# Mutating a minibinder against transmembrane protein 254

Our starting design is an 86-residue minibinder that lays two helices against the largely helical, hydrophobic surface of transmembrane protein 254 from Boreoeutheria. All structures and binding effects here come from prediction, not measurement.

The target sequence: MVVAKSNAGGAATSYFRIAKPLPSLVTVLGLGYFGWMIFWPETIAYQSLGPLGPFTQYLLEHHHTLVHSWYWLAWLIHVGESLYAIVLCKSKGITNSWTQLLWFLQTFLFGMASLYYLIDYRPRRHKQT

The starting binder: MKIAKIIVIILMIIELLQYTFVAKSLTKSLEEQAKNGKNPFASIFLISFVLFVLEEHMEMHLTAITTILEEIEEEEEDDDDDDDDN

Co-folded model of the target and the binder:
């Protein structure tokens, strides 16, 4: 061994990258807040939320069904993106099972903030034309 | 693999629409609050932040979609080359 963490060998079977920080934070906070809005609306401290208080009341009064539908649709989209992440891992030579699980979980929680880097990843394997 | 790529593009577009809906709704609420004199400076700065976050998400989604579309085109070109062989 010459260099630590050498995975050289044509393919990085355990390639993994941390999701983009800002989109990840927005995604987690957004899903968390909409979940709170849907399941525990009576516990929301509207006066402590500043401009978000009137916004939340507007959505619950005028778009209750839409908010509920979009919230569950967002989780379904994350599931689909997570499944595609597994397909991409296998397609791009990331065969380590632990690494695939990390991509799945990260994409499930953060969606495109995670999947973006996997789509951008270009392995140097040459197996077929 | 082409079908999986098309499905994920559709999911990305729907996800972008969700971000756009939330951003538009929040901006509308903030504009009403500023018009009514409630927290006008905070509302103006928050609108700017919301639009910045939306732009970041749009760029991320559109770049990913373009990358996947280029991959689909590359796969179709390989199929066309096989058909044109004399």
């Amino acid at each position: 061994m010459v260099v630590a963490k050498s995975n050289a060998g044509g393919a990085a079977t355990s390639y993994f990258r941390i999701a983009k920080p800002l989109p990840s934070l927005v995604t987690v906070l957004g899903l968390g807040y909409f979940g709170w809005m849907i399941f525990w609306p009576e516990t929301i401290a509207y006066q402590s939320l500043g401009p978000l208080g009137p916004f939340t009341q507007y959505l619950l009064e005028h778009h209750h069904t839409l908010v509920h539908s979009w919230y569950w649709l967002a989780w379904l989209i994350h599931v689909g993106e997570s499944l595609y992440a597994i397909v991409l891992c296998k397609s791009k030579g990331i065969t380590n099972s632990w690494t695939q699980l990390l991509w799945f979980l990260q994409t499930f929680l953060f969606g495109m903030a995670s999947l973006y880097y996997l789509i951008d990843y270009r392995p140097r394997r040459h197996k077929q034309t | 693999m082409k079908i999986a790529k098309i499905i994920v593009i559709i999911l990305m577009i729907i996800e972008l629409l969700q971000y756009t809906f939330v951003a538009k709704s929040l901006t509308k609420s903030l504009e009403e609050q500023a018009k009514n004199g409630k927290n006008p400076f905070a509302s103006i700065f928050l609108i700017s932040f919301v639009l910045f976050v939306l732009e970041e998400h749009m760029e991320m989604h559109l770049t990913a979609i373009t990358t996947i579309l280029e991959e689909i085109e590359e796969e179709e070109e390989d199929d066309d080359d096989d058909d044109d062989d004399n």

The binder's first helix runs past target Tyr84, Ile77, Trp70, Phe55 and Pro51. Its second covers target Leu22, Pro23, Val26, Met112, Tyr116 and Ile119. Each trial mutates the best binder so far, which we call the parent sequence.

## p.Ser25Met

Binder Ser25, in the first helix, rests against target Phe55. With methionine there, association is predicted to be favored over the parent sequence. Met25 keeps that contact and reaches target Leu59 and His63, probably filling space that serine leaves empty. We carry it forward.

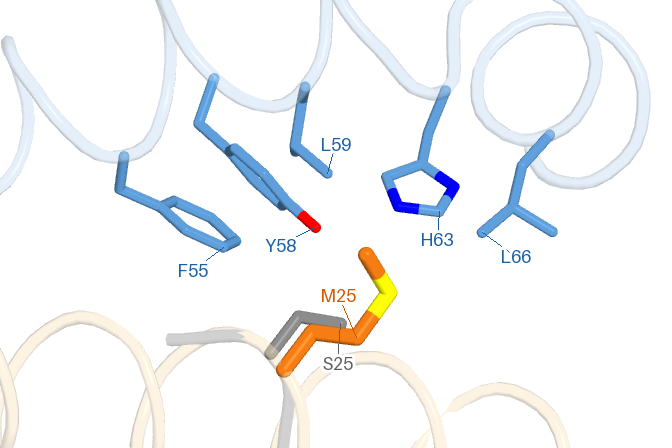
Here p.Ser25Met appears near target Phe55, Leu59 and His63, with the old side chain gray, the new one orange and target residues blue. Dashes in these pictures mark polar contacts in a single prediction; the description keeps to bonds found in a majority of the models.

## p.Lys5Arg/p.Gln18Val/p.Ala42Met/p.Glu70Leu

Binder Lys5 touches target Tyr84, and Gln18 hydrogen-bonds to the target's Trp70 backbone. Binder Ala42 meets target Pro51, while Glu70 grazes target Arg122.

Versus the parent sequence, this set is predicted to bind about equally well, so we leave it. Arg5 and Met42 keep the same partners, Leu70 has none, and Val18 packs against target Trp70, perhaps offsetting the lost hydrogen bond.

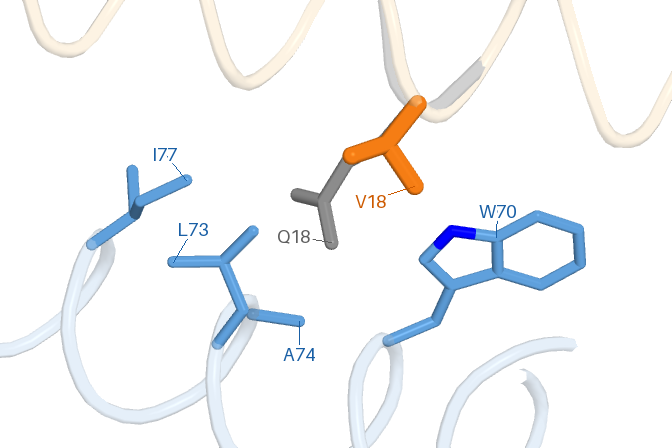
The p.Gln18Val site is shown with target Trp70 and Leu73.

## p.Gln18Leu

Now we change only binder Gln18, which touches target Leu73 besides bonding to the Trp70 backbone. In this mutant, predicted binding is essentially preserved. Leu18 lies against both target residues, suggesting that nonpolar contact can substitute for the hydrogen bond. The parent sequence stays.

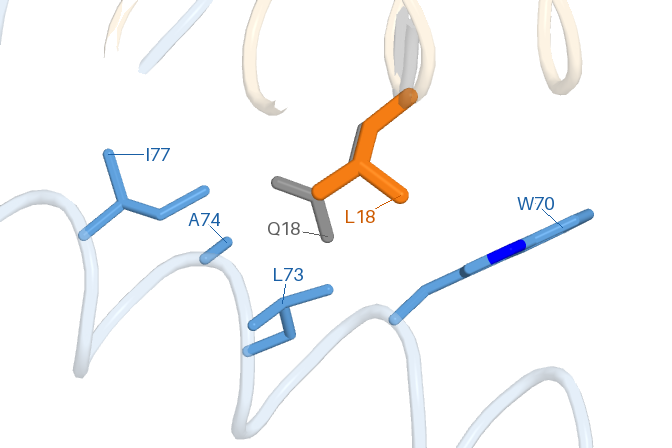
This view places p.Gln18Leu beside target Trp70 and Leu73.

## p.Met12Ile/p.Gln18Leu/p.Val22Ile/p.Asn39Tyr

Binder Met12 contacts target Met112, Gln18 has its backbone bond, and Val22 meets target Phe34 and Trp70. In the binder's loop, Asn39 brushes target Gly50 and Pro51.

With these mutations present, the binder's hold is expected to tighten. Ile12 and Ile22 retain their partners, Leu18 packs as in the previous trial, and Tyr39 settles onto target Gly50 and Pro51. Fuller nonpolar packing may explain the gain, though no mutation can claim it alone. All four go forward.

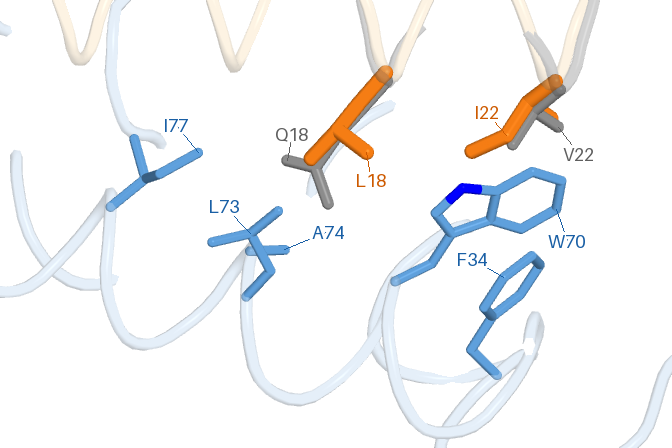
We see p.Gln18Leu/p.Val22Ile with target Phe34, Trp70 and Leu73.

## p.Ala4Gly/p.Met25Leu/p.Leu30Asn/p.Glu71Ala

Binder Ala4 touches target Tyr84, Met25 spans target Phe55, His63, Leu66 and Trp70, and Leu30 covers target Pro51. Binder Glu71 forms a salt bridge with target Lys92.

In short, we predict much worse binding and keep the parent sequence. Leu25 misses target His63 and Leu66, Gly4 and Asn30 scarcely reach their partners, and the bridge disappears. Thinner packing is a plausible cause, and glycine may also destabilize the helix.

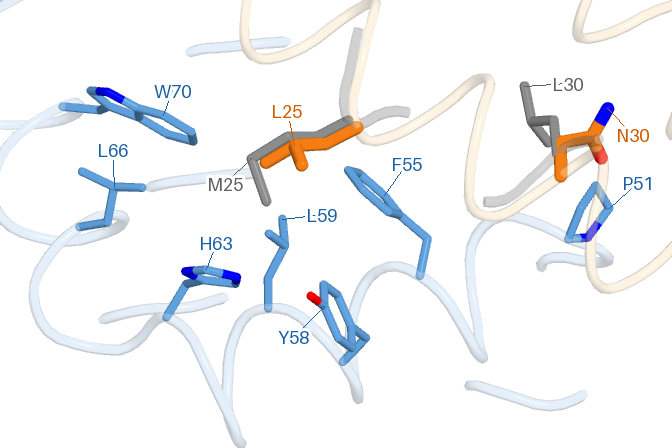
Target Pro51, Phe55, His63 and Trp70 accompany p.Met25Leu/p.Leu30Asn.

## p.Glu15Ser/p.Phe49Tyr/p.Ala64Val/p.Glu71Met

Binder Glu15 lies on target Ile77, near the like-charged Glu81. Binder Phe49 meets target Leu22, Ala64 skims target Met112, Tyr116 and Ile119, and Glu71 pairs with target Lys92.

The predicted outcome is a loss of affinity, and the set is dropped. Ser15 removes the charge repulsion and Val64 packs more fully, but Tyr49 makes only glancing contact and Met71 exchanges the bridge for target Leu88. These mixed changes identify no single cause.

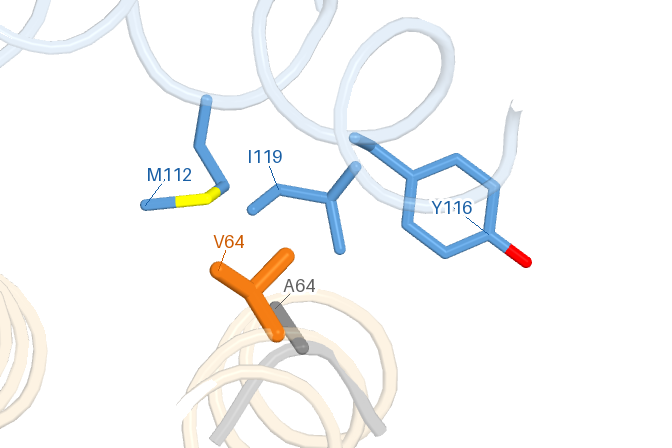
The p.Ala64Val site faces target Met112, Tyr116 and Ile119.

## p.Ala4Gln/p.Ile12Leu/p.Tyr39Met

Binder Ala4, Ile12 and Tyr39 sit against target Tyr84, Met112 and the Gly50–Pro51 pair, respectively. For the binder carrying these mutations, modelled association is strongly disfavored, so the parent sequence stands.

Gln4 shifts to target Val87 and Leu12 keeps its partner, while Met39 disengages and binder Met25 leaves target Phe55. Losing the loop's aromatic contact may contribute.

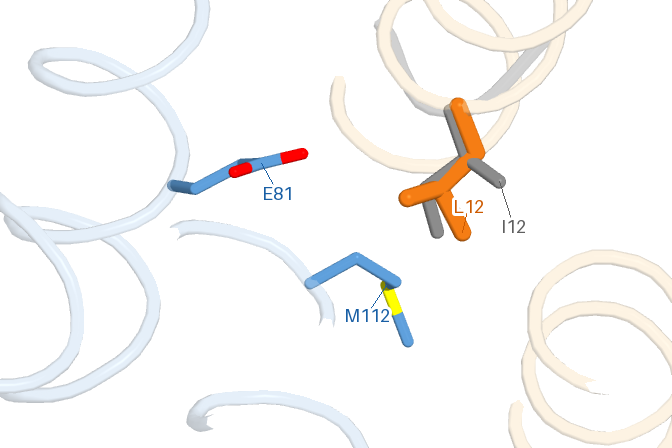
Here p.Ile12Leu is drawn with target Glu81 and Met112.

## p.Ile68Val

Binder Ile68, in the second helix, leans on target Ile119. Versus the parent sequence, the valine variant is computed to bind about as well. It keeps that contact, so isoleucine's extra carbon seems dispensable. We retain Ile68.

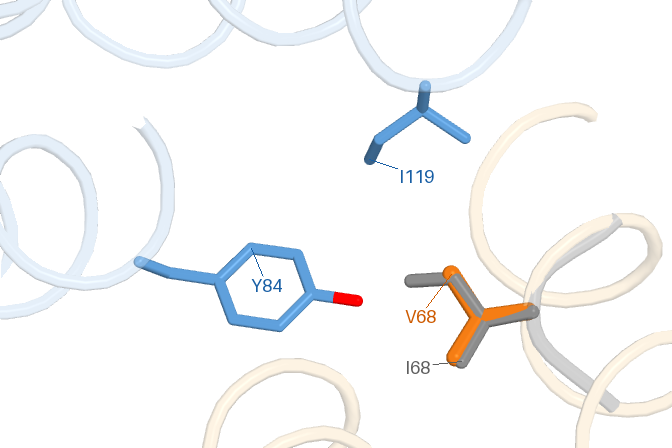
Target Tyr84 and Ile119 appear with p.Ile68Val.

## p.Val8Ile/p.Leu30Gln/p.Gln33Val/p.Phe52Leu

Binder Val8 touches target Tyr84, Leu30 meets target Pro51, and Phe52 meets target Leu22. Binder Gln33 bonds to the target's Pro51 backbone and touches Pro54.

In this mutant, predicted binding is greatly diminished, and we discard it. Ile8 adds target Glu81 and Leu115, but Gln30 and Leu52 lose steady contact, and Val33 cannot make the bond. Binder Met25 also leaves target His63 and Trp70, so these scattered losses probably outweigh the additions.

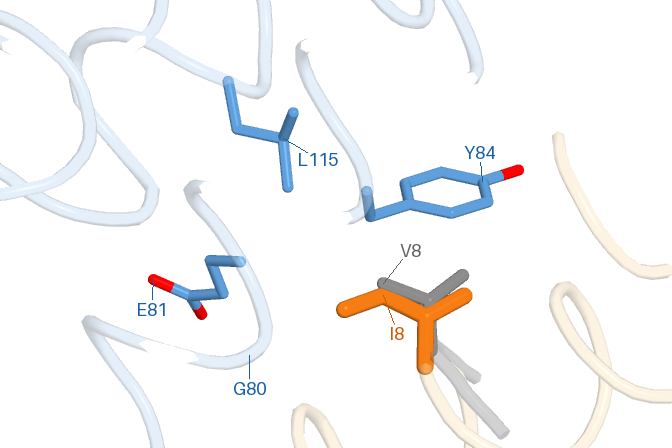
We see p.Val8Ile among target Glu81, Tyr84 and Leu115.

## p.Leu30Phe/p.Phe49Val/p.Phe52His/p.Glu71Lys

Binder Leu30 covers target Pro51, Phe49 and Phe52 share target Leu22, and Glu71 bridges to target Lys92. With these replaced, the modelled hold stays about the same, and the parent sequence remains.

Phe30 still covers the proline, Val49 and Lys71 disengage, and His52 hardly reaches target Leu22, which binder Glu56 now touches. Apparently neither the original phenylalanines nor the bridge is essential.

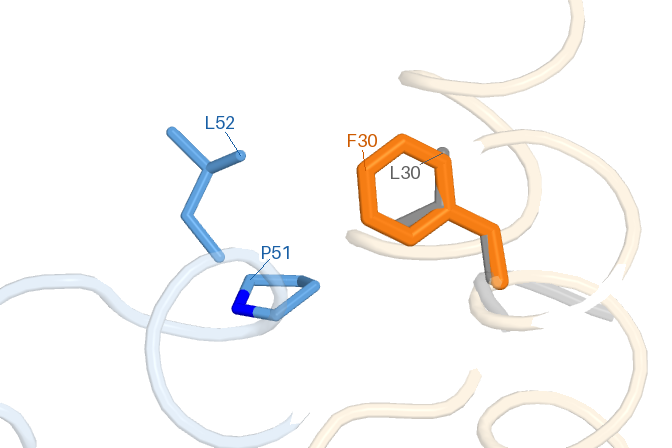
This view shows p.Leu30Phe by target Pro51 and Leu52.

## p.Val8Gln/p.Ala64Ile/p.Thr67Gln

Binder Val8 contacts target Tyr84, Ala64 skims target Met112, Tyr116 and Ile119, and Thr67 rests on that same Ile119. The short version is likely worse binding, so we move on without them.

Gln8 adds target Glu81 and Leu115, Ile64 packs more closely, and Gln67 hydrogen-bonds to target Asp120. Elsewhere, binder Tyr19 loses its bond to target Thr27. The contacts do not clearly explain the decline.

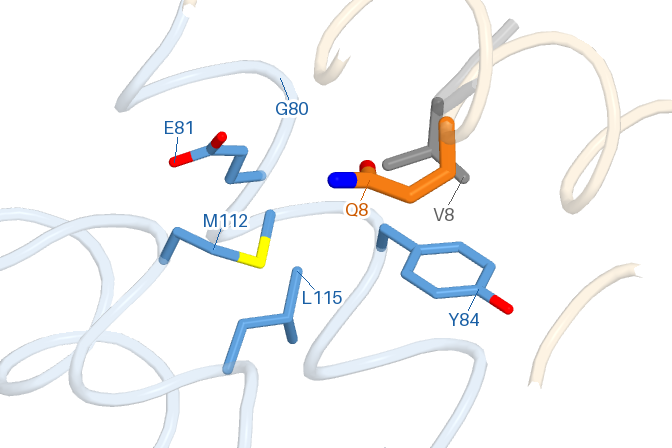
Target Glu81, Tyr84 and Leu115 surround p.Val8Gln.

## p.Leu30Tyr/p.His57Arg/p.His61Phe/p.Ala64Ile

Binder Leu30 touches target Pro51, His57 meets target Pro23 and Val26, and His61 meets target Met112, which Ala64 grazes. The prediction is a large loss of affinity, and none is kept.

Tyr30 and Phe61 retain their partners, Ile64 presses on target Met112 and Tyr116, and Arg57 hydrogen-bonds to target Thr27 and the Pro23 backbone. Since every replacement is larger, crowding is possible, but unproven.

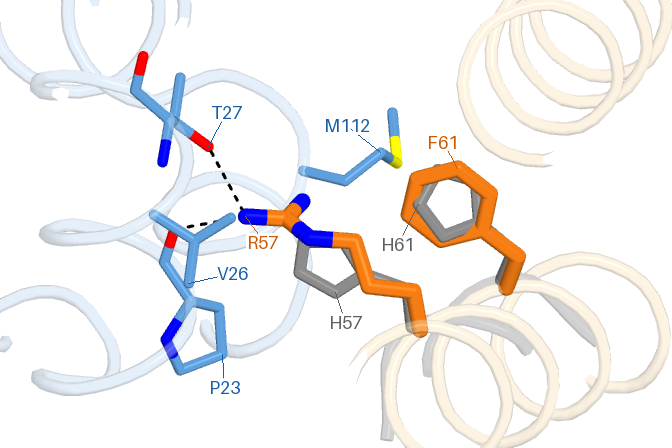
Here p.His57Arg/p.His61Phe appears with target Pro23, Val26, Thr27 and Met112.

## p.Ile13Thr/p.Phe21Glu/p.Ser29Phe

Binder Ile13 has no steady partner, Phe21 lies against target Leu66 and Trp70, and Ser29 touches target Phe55. For the binder carrying this set, computed association is favored, giving us a new parent sequence.

Thr13 stays uninvolved and Glu21 only brushes target Trp70, while Phe29 spreads across target Pro54, Phe55 and Tyr58. Binder Met25 and Tyr39 extend their contacts there too. This aromatic cluster plausibly outweighs the hydrogen bonds lost by binder Tyr19 and Gln33, although Phe29 is not tested alone.

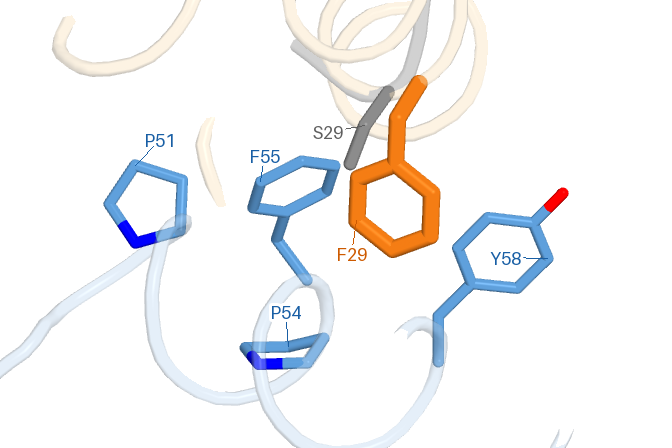
The p.Ser29Phe site is shown with target Pro54, Phe55 and Tyr58.

## p.Met1Ser/p.Phe29Val/p.Met60Val

Binder Met1 touches target Val87, Phe29 sits in its cluster, and Met60 spans target Pro23, Met112, Ala113 and Tyr116. Versus the parent sequence, this set is predicted to bind far worse, and we reject it.

Ser1 disengages, Val29 meets the same partners with less surface, and Val60 gives up target Pro23 and Ala113 for Lys20. The shorter side chains probably underfill these sites.

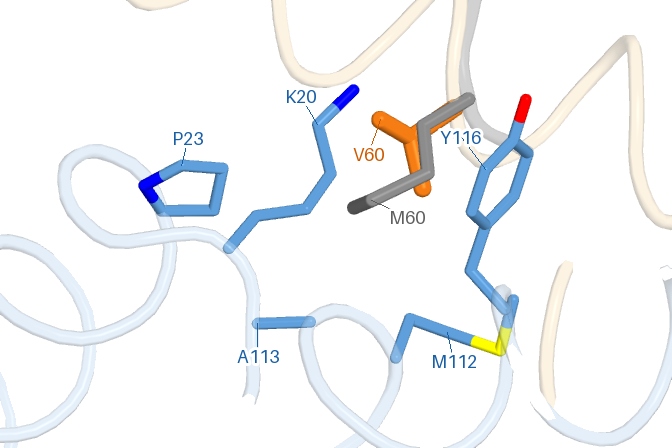
We see p.Met60Val among target Lys20, Pro23, Met112 and Tyr116.

## p.Ile22Leu/p.Leu26Phe/p.Ala42Ile

Binder Ile22 meets target Phe34 and Trp70, Leu26 meets target Phe55, and Ala42 meets target Pro51. Predicted binding of this mutant is diminished, so the parent sequence stays.

All keep their partners, with Leu22 adding target Phe55 and Phe26 adding target Leu52. However, binder Met25 leaves target Tyr58 and Gln33 leaves target Pro54, suggesting that the new shapes disturb neighboring packing.

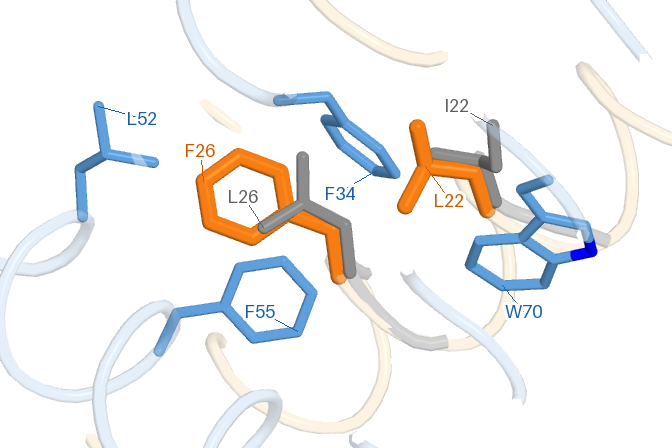
Target Phe34, Leu52, Phe55 and Trp70 accompany p.Ile22Leu/p.Leu26Phe.

## p.Thr67Ile

Binder Thr67 rests on target Ile119. With isoleucine there, the binder's grip is expected to hold roughly steady. Ile67 also touches target Asp120, but a nonpolar group probably gains little against an acidic neighbor. We keep threonine.

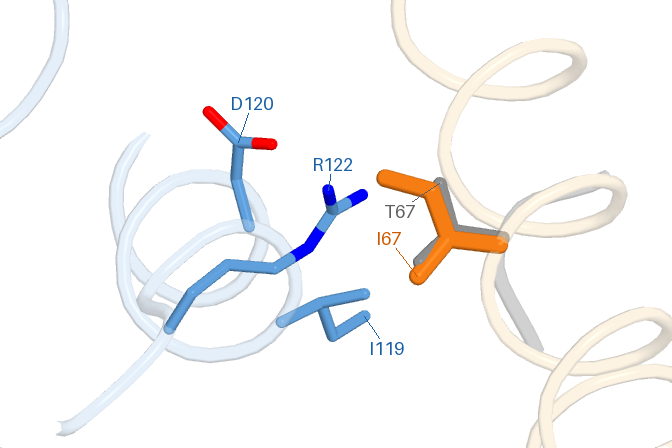
Here p.Thr67Ile lies near target Ile119 and Asp120.

## p.Leu11Glu/p.Ile22Val/p.Leu26Asn

Binder Leu11 covers target Ile77 and Gly80, Ile22 meets target Phe34 and Trp70, and Leu26 touches target Phe55. In brief, binding is predicted to be much worse, and the set is dropped.

Glu11 loses target Ile77, Val22 loses target Phe34, and Asn26 puts an amide against the Phe55 ring. Polar groups likely suit this greasy surface poorly, especially an acid near target Glu81.

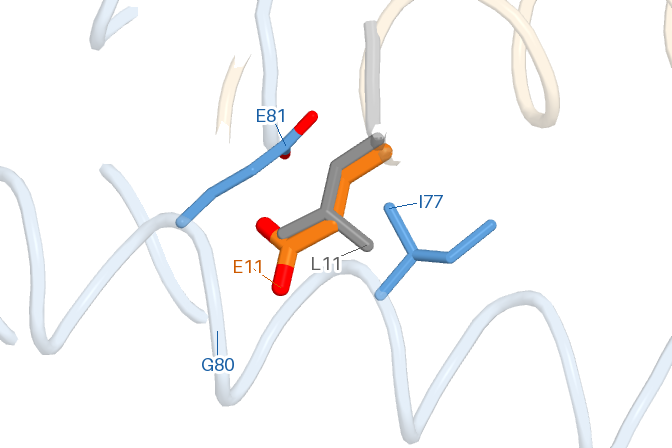
This view shows p.Leu11Glu with target Ile77, Gly80 and Glu81.

## p.Glu15Met/p.Leu26Phe/p.Phe29Tyr/p.His57Val

Binder Glu15 lies on target Ile77 near Glu81, and Leu26 touches target Phe55. Binder Phe29 covers target Pro54, Phe55 and Tyr58, while His57 meets target Pro23 and Val26.

We predict a loss of affinity and keep the parent sequence. Met15 sheds the charge and adds target Ala74, and Phe26 adds target Leu52. But Val57 disengages, and both Tyr29 and binder Met25 lose target Tyr58, which may cost more than is gained.

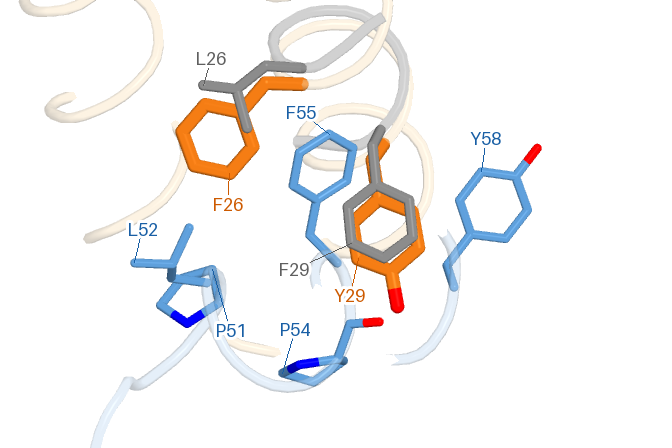
We see p.Phe29Tyr/p.Leu26Phe with target Leu52, Pro54, Phe55 and Tyr58.

## The best design and what the target wants

The best design carries p.Met12Ile/p.Ile13Thr/p.Gln18Leu/p.Phe21Glu/p.Val22Ile/p.Ser25Met/p.Ser29Phe/p.Asn39Tyr. It is predicted to bind far better than the start, with a confidently modelled interface.

Its sequence: MKIAKIIVIILITIELLLYTEIAKMLTKFLEEQAKNGKYPFASIFLISFVLFVLEEHMEMHLTAITTILEEIEEEEEDDDDDDDDN

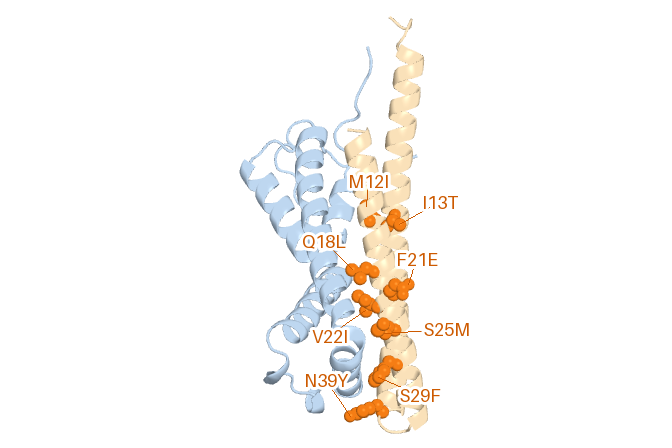
The final complex shows the target in pale blue, the binder in pale orange and the changed side chains as orange spheres.

The predictions favor well-fitted nonpolar packing, especially around target Pro51, Pro54, Phe55 and Tyr58. There the clearest case is long, flexible Met25 on the binder, with evidence from combined mutations for aromatic Phe29 and Tyr39 and hydrophobic Leu30. They also favor keeping aliphatic binder residues 11, 22 and 26 against target Ile77, Phe34 and Phe55, and His57 and long Met60 around target Pro23. Binder positions 18, 67 and 68 tolerate the aliphatic replacements tried.

The predictions disfavor sets that put polar side chains at binder positions 11, 26 or 30, shorten 25 or 60, or enlarge Ala64, though none of those changes is isolated. Extra hydrogen bonds and sheer bulk bring no dependable predicted gain, so aim to fill open hydrophobic space while preserving the packing next to it.